# Mutating a minibinder against a HicA family toxin

The target is a bacterial HicA family toxin, the toxin component of a toxin-antitoxin system.

Target sequence: MAQIDKLIRKAIENPKNVRFSELCKLCEYSGMVLRQGDGSHKVYTRKEPPAFSLSLQEKDGMAKAYQVRQLINKLIELELIR

Starting binder: MSEREIAQLRLRRAKRAMNPVERIMDPIEGILEEEDPDSELYKAAMEIYEPLQNIYGALTVKWDDIKAAAEANQ

Predicted starting complex, target first:
Amino acid sequence: MAQIDKLIRKAIENPKNVRFSELCKLCEYSGMVLRQGDGSHKVYTRKEPPAFSLSLQEKDGMAKAYQVRQLINKLIELELIR
Amino acid sequence: MSEREIAQLRLRRAKRAMNPVERIMDPIEGILEEEDPDSELYKAAMEIYEPLQNIYGALTVKWDDIKAAAEANQ
């Protein structure tokens, strides 16, 4: 989809400028499901192999750059991008 | 004892189990925020952080599954 391709490019080129909602959309498109733990972390899980989890923190509506990079690296490892 | 009271007790227990994992993750997150992604320290921190995230995710899933099963059986 053209919209997801734009988000992926933005996340690669400018991870510091990714909104938290945009990071969540990227997780959903990668086959992850939102689970809400009771704590300061929002948790996304991927049940389909290879399984993994991301524990995400929002800061003032923005994603943290290391979490954006973490997701992008995982998508590259899974060959879902590039 | 009501279902509401049981659910609240289980929620408190789940929070108590998750808090120590979060406390371990917090300083590692600080390293990931401050260090250059190409540094050896960042890479080591990420290698440690990923298994902790998986543990935290598993706890979240198991708690949600236990809660859902208890509500369905009562």

Every structure and outcome here is a computed prediction, not a measurement from an assay.

## The helices along target His41

The first variant carries p.Lys62Arg, at a helix 2 position with no steady target contact. Following this mutation, the complex shows unchanged predicted binding. Arginine makes no steady contact either, so the starting design remains the template, the best design so far, on which each variant is built.

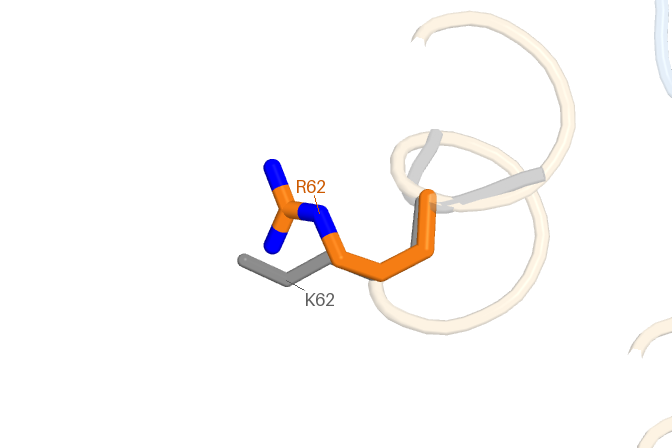
Close-up of p.Lys62Arg, with old side chains gray, new ones orange and target residues blue, though none is near enough to draw here. Throughout, dashed lines are the polar contacts of just the one model drawn; only those that persist from model to model count as bonds in the text.

Next come p.Glu22Asn, p.Met25Leu, p.Glu50Asp and p.Asp65Tyr. Binder Glu22 hydrogen-bonds to target Ser40 and His41; Met25 grazes target His41 and Ser55, Glu50 grazes target Gln70 and Lys74, and Asp65 has no steady partner. Modelled binding drops. The shorter Asn22 loses those hydrogen bonds, which may outweigh Asp50's new bonds to target Gln70 and Lys74.

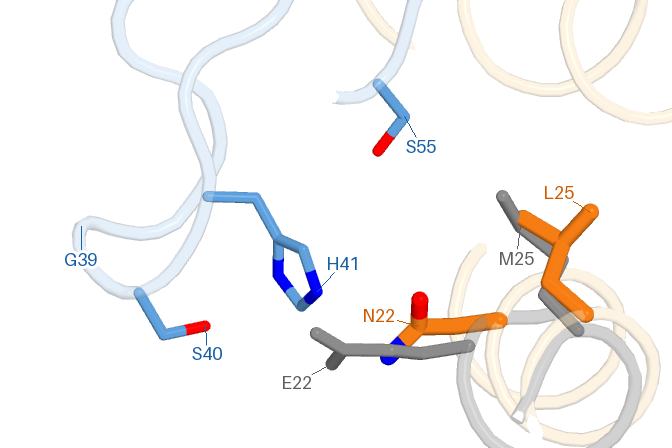
p.Glu22Asn and p.Met25Leu beside target Gly39, Ser40, His41 and Ser55.

In helix 1, p.Asp26Ala removes a carboxylate that only brushes target His41. The binder is predicted to hold the target about as tightly. Alanine makes no steady contact, suggesting that the aspartate contributes little.

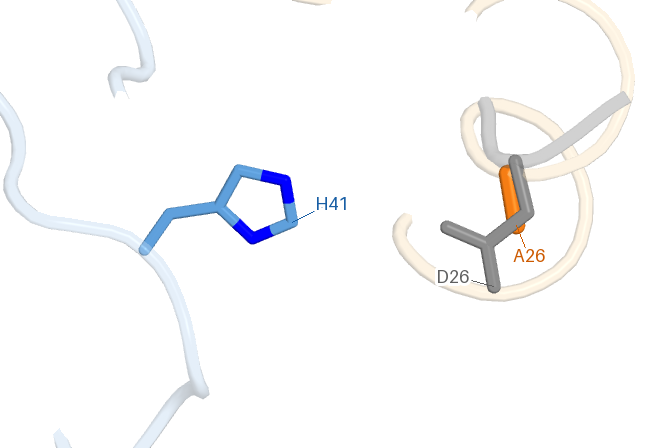
p.Asp26Ala beside target His41.

The same p.Asp26Ala is now paired with p.Ala44Ser, at a helix 2 position without target contacts. Compared with the template, this produces equivalent computed binding. Neither new residue engages the target, and neither is kept.

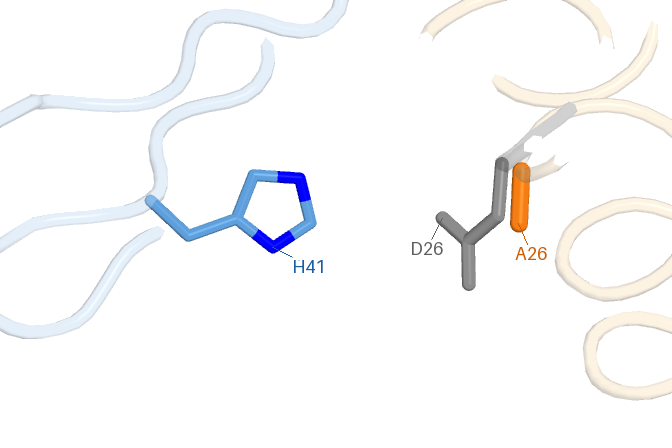
p.Asp26Ala in the double variant, with target His41.

## Around target Tyr66

One variant combines p.Leu32Val, p.Glu33Gln, p.Tyr56Arg and p.Asp65Leu. Binder Leu32 and Glu33 lie against target Tyr66, Glu33 also forms a salt bridge with target Lys64, Tyr56 rests on target Val43, and Asp65 is free. In the model, this is a far weaker binder. It finds no reliable placement; lost packing and a lost charge pair are plausible, inseparable causes.

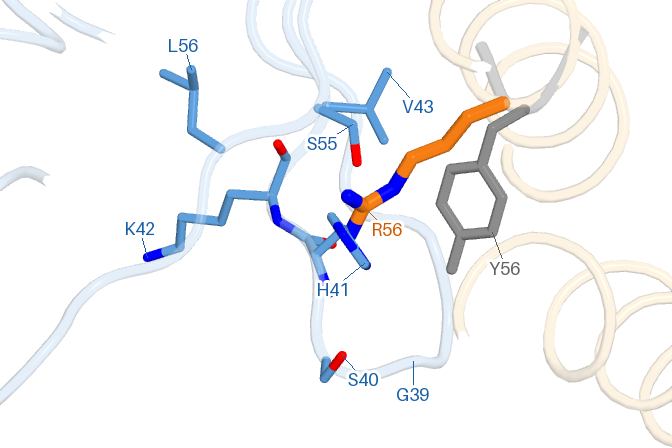
p.Tyr56Arg, overlaid on the earlier design's pose, near target Ser40, His41, Val43 and Ser55.

The pair p.Tyr49Lys and p.Asp65Arg replaces a ring that leans on target Tyr66 and an aspartate without steady contacts. Following these mutations, the complex shows severely impaired predicted binding. Its geometry is uncertain, but lysine probably substitutes poorly for the ring, and added positive charge may suit this basic target badly.

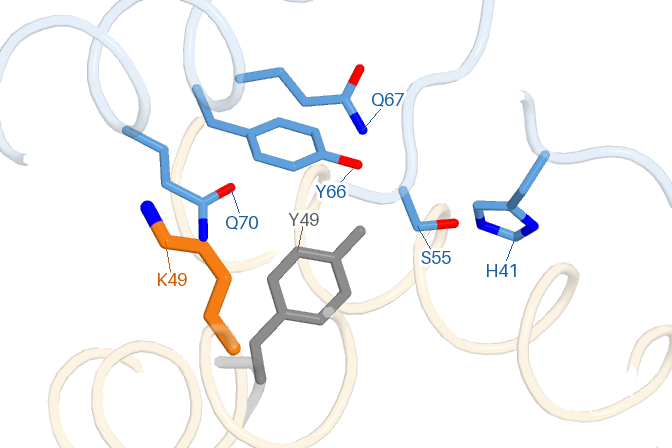
p.Tyr49Lys, overlaid on the earlier design's pose, near target Tyr66, Gln67 and Gln70.

Then come p.Met18Glu, p.Asp26Ser, p.Leu32Arg and p.Tyr49Trp. Binder Met18 skims target Gly37 and Asp38, Asp26 skims target His41, and Leu32 and Tyr49 both contact target Tyr66. Modelled binding falls steeply. No dependable pose emerges, perhaps because two neighbors of target Tyr66 change at once.

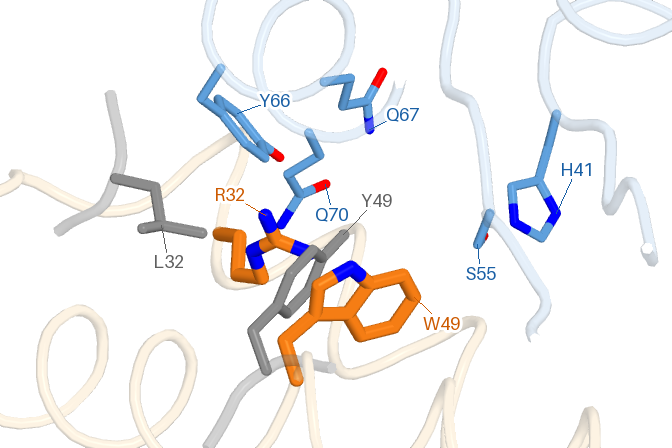
p.Tyr49Trp and p.Leu32Arg near target His41, Tyr66, Gln67 and Gln70.

## Helix 2 and the target's strands and loops

With p.Glu50Arg and p.Val61Ile, the binder changes a glutamate at the fringe of target Gln70 and Lys74 and a valine against target Arg35. It is expected to bind less tightly. Ile61 additionally reaches target Thr45, but binder Asn54 loses its hydrogen bond to the backbone of target Ser53, and Arg50 may be repelled by target Lys74.

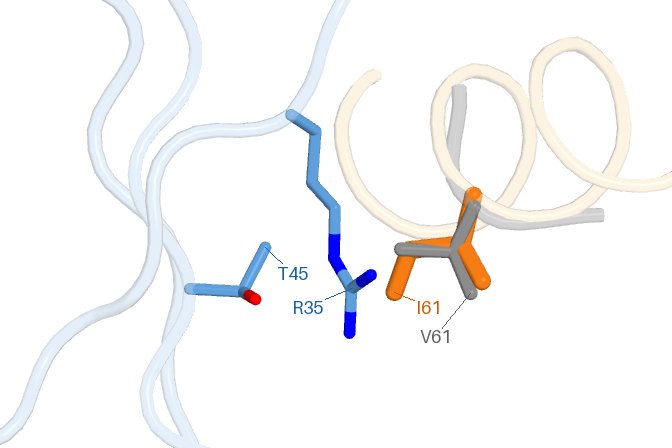
p.Val61Ile beside target Arg35 and Thr45.

The mutation p.Glu47Ser alters a helix 2 residue with no steady target contact. Compared with the template, it produces tighter predicted binding, and this variant becomes the template. Serine makes no contact either. Binder Asp64 now rests against target Gln36, but the contacts do not really explain the gain.

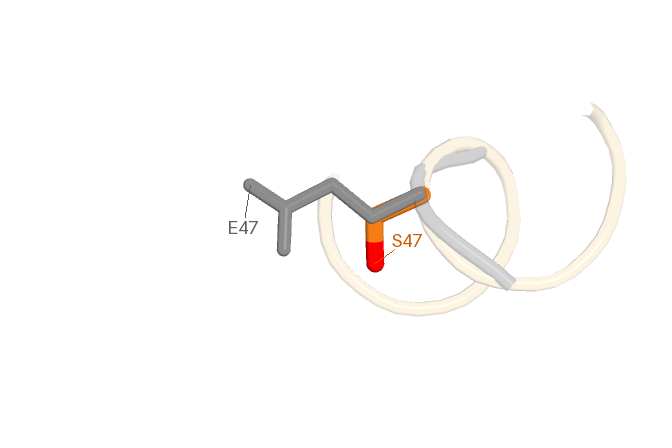
p.Glu47Ser, with no target residue close enough to draw.

Next are p.Pro37Ile, in the binder's loop against target Arg69, and p.Asp64Asn, where the aspartate hydrogen-bonds to the backbone of target Gln36 and Gly37. As modelled, the variant seems no different as a binder. Ile37 still meets target Arg69 and Asn64 keeps the bond to target Gln36, probably preserving enough of both contacts. The template stands.

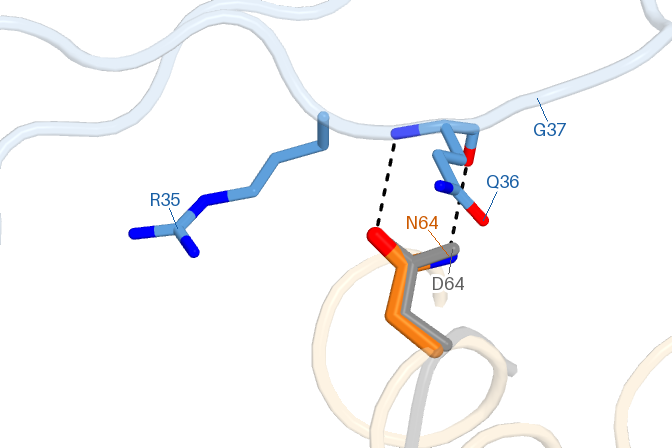
p.Asp64Asn beside target Arg35, Gln36 and Gly37.

## Across both binder helices

Another variant brings together p.Lys15Asn, p.Glu22Tyr, p.Leu32Met and p.Asn54Thr. The original residues respectively pair with target Asp38, hydrogen-bond to His41, lie on Tyr66 and bond to the Ser53 backbone. Following these mutations, the complex shows greatly impaired computed binding. No trustworthy pose remains, and with so many contacts disturbed, no single mutation can be blamed.

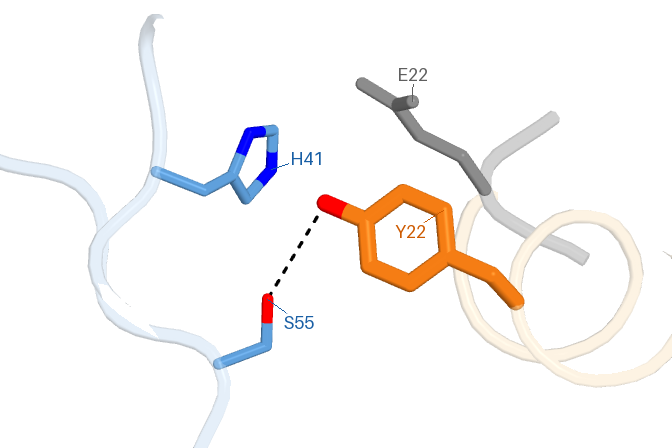
p.Glu22Tyr near target His41 and Ser55.

The mutations p.Leu32Trp and p.Tyr49Val enlarge one neighbor of target Tyr66 and shrink another. Predicted binding drops sharply. Trp32 keeps its contact, but Val49 scarcely reaches the target ring, and binder Glu33 loses its salt bridge to target Lys64. Bulk on one side apparently cannot replace it on the other.

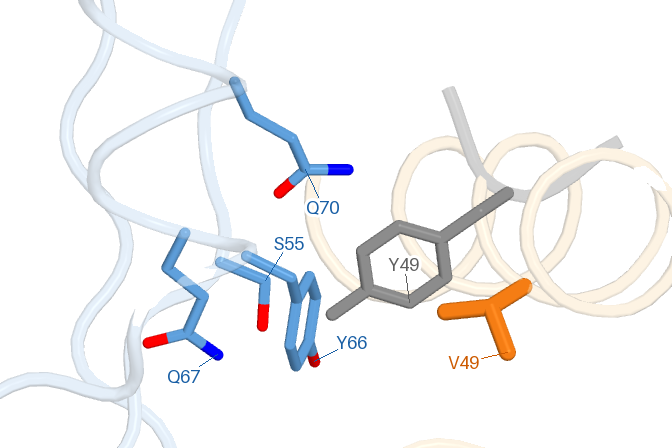
p.Tyr49Val near target Ser55, Tyr66, Gln67 and Gln70.

Now p.Glu50Arg appears alone, replacing the glutamate near target Gln70 and Lys74. It is predicted to leave the binder holding less tightly. Arginine only brushes target Gln70, and binder Asn54 again loses its backbone bond. Repulsion from target Lys74 is plausible, and this mutation could account for the earlier loss alongside p.Val61Ile.

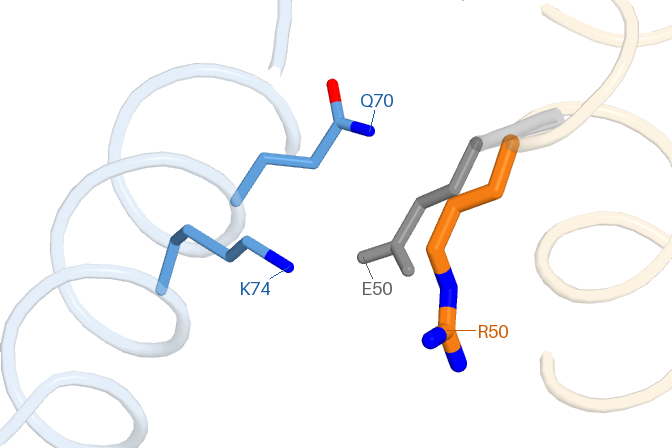
p.Glu50Arg beside target Gln70 and Lys74.

Another charge reversal, p.Glu34Lys, falls on a helix 1 residue without a steady target partner. It produces modelled binding equivalent to the template's. Lysine also stays clear of the target, suggesting that charge matters little here.

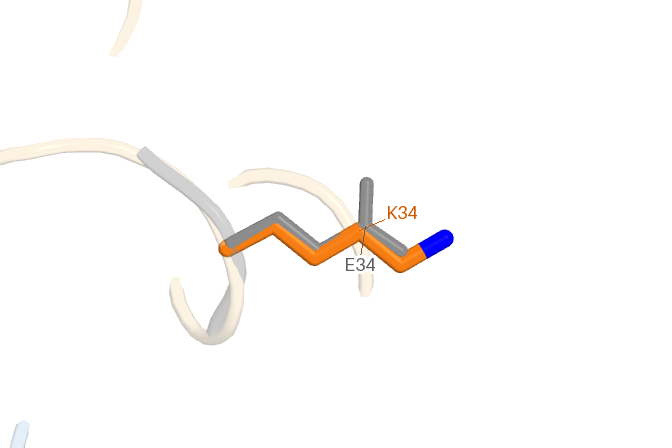
p.Glu34Lys, with no target residue within drawing distance.

The next set is p.Ala14Ile, p.Asn19Asp, p.Asp36Glu and p.Trp63Phe. Of the old residues, only Trp63 contacts the target, at Gly37 and Asp38. Modelled in complex, this is seemingly a stronger binder, and all four mutations enter the template. Phe63 covers the same target residues and the others make no steady contact, so the source of the gain is unclear.

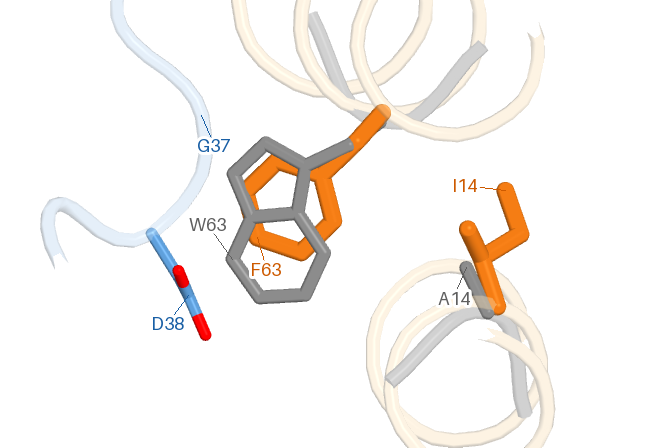
p.Trp63Phe and p.Ala14Ile, with target Gly37 and Asp38.

## From target Tyr66 to target Val43

The pair p.Glu29Leu and p.Tyr49Trp changes two residues lying on target Tyr66, with binder Tyr49 also hydrogen-bonding to target Gln67. Following these mutations, the complex shows much poorer predicted binding. Both replacements still touch target Tyr66, but the Gln67 bond is gone. This patch seems to need particular shapes and polar groups, beyond hydrophobic bulk.

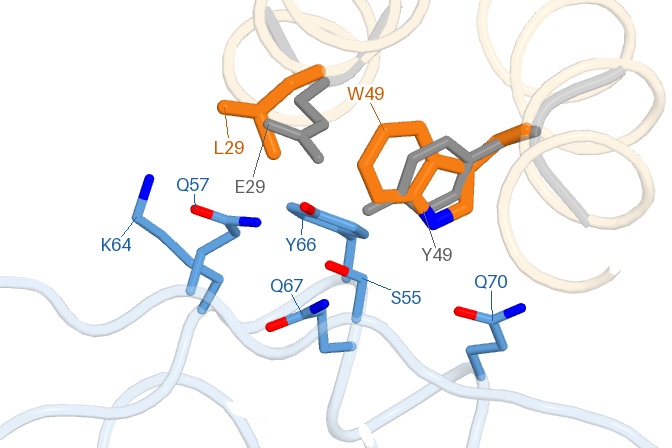
p.Tyr49Trp and p.Glu29Leu near target Lys64, Tyr66, Gln67 and Gln70.

In p.Glu50Ser with p.Gln53Tyr, the glutamate bordering target Lys74 changes together with a glutamine that rests on target Leu54 and hydrogen-bonds to target Gln70. Computed binding falls a long way. Ser50 makes no steady contact, and Tyr53 keeps the packing without the hydrogen bond. Binder Asn54 and Asp64 also lose their bonds to the target backbone, suggesting that helix 2 sits less well.

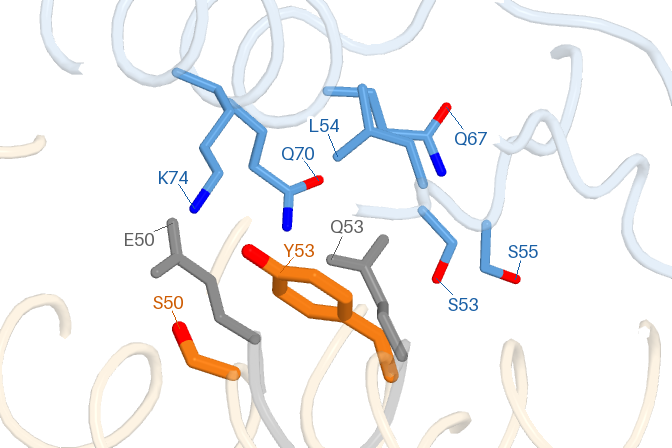
p.Gln53Tyr and p.Glu50Ser near target Leu54, Gln70 and Lys74.

Here p.Asp26Ala, at a position now without steady contact, accompanies p.Gly57Ile, where glycine hardly reaches target Val43, Thr45 and Ser53. The binder is expected to grip more tightly, and both mutations join the template. Ile57 settles against target Val43, Ser53 and Leu54, while binder Gln53 gains a bond to the target Ser55 backbone. Since p.Asp26Ala was neutral on the starting design, the likelier cause is isoleucine filling a gap over the target's strands.

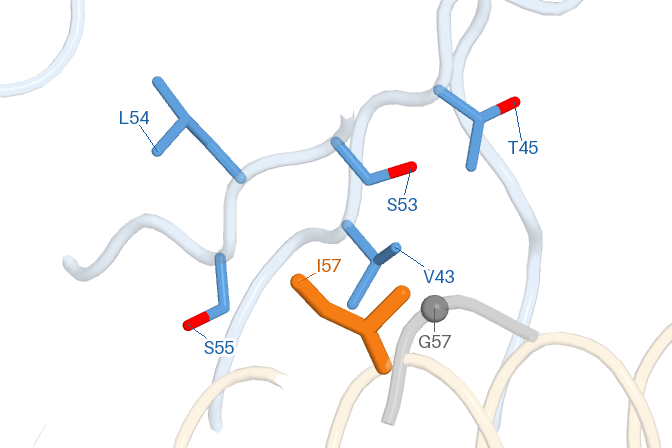
p.Gly57Ile among target Val43, Thr45, Ser53, Leu54 and Ser55.

One helical turn along, p.Thr60Phe replaces a threonine against target Arg35 and Val43. Compared with the template, it produces looser predicted binding. The ring adds contact with target Gly37, but binder Lys15 loses its packing on target Asp38 and Glu22 its bonds to target Ser40. The extra bulk may displace that target loop.

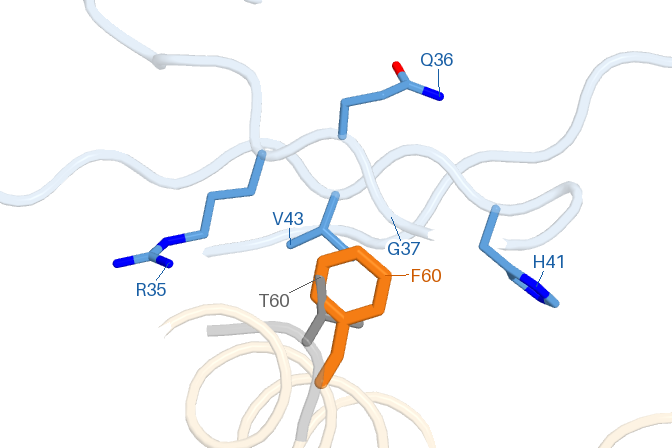
p.Thr60Phe near target Arg35, Gly37 and Val43.

## The whole interface

The best design carries p.Ala14Ile, p.Asn19Asp, p.Asp26Ala, p.Asp36Glu, p.Glu47Ser, p.Gly57Ile and p.Trp63Phe. It is predicted to bind far better than the starting design, with a confidently modelled interface.

Final binder: MSEREIAQLRLRRIKRAMDPVERIMAPIEGILEEEEPDSELYKAAMSIYEPLQNIYIALTVKFDDIKAAAEANQ

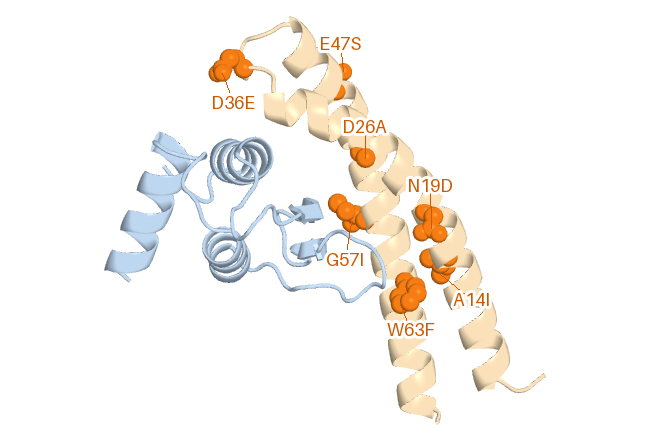
The final complex, with the target pale blue, the binder pale orange and side chains that differ from the start as orange spheres.

The predictions favor enclosing target Tyr66 with binder Glu29, Leu32, Glu33, Tyr42, Met46 and Tyr49. Every variant that changes Leu32 or Tyr49 fares far worse, although neither is changed alone. Over the target strands around Val43 and Leu54, they favor binder Tyr56, a branched hydrophobic residue at 57 and a compact one at 60.

Polar partners complete the modelled interface: binder Glu22 for target Ser40, Gln53 for target Ser55 and Gln70, Glu33 for target Lys59 and Lys64, and Asp64 and Asp65 for target Arg35. Binder Lys15 and Phe63 cover the target loop at Asp38.

The predictions argue against arginine at binder position 50, where glutamate fares best, against phenylalanine at 60, and against trading hydrogen-bonding side chains for bulk. They favor filling the gap at 57 while preserving the contacts around it.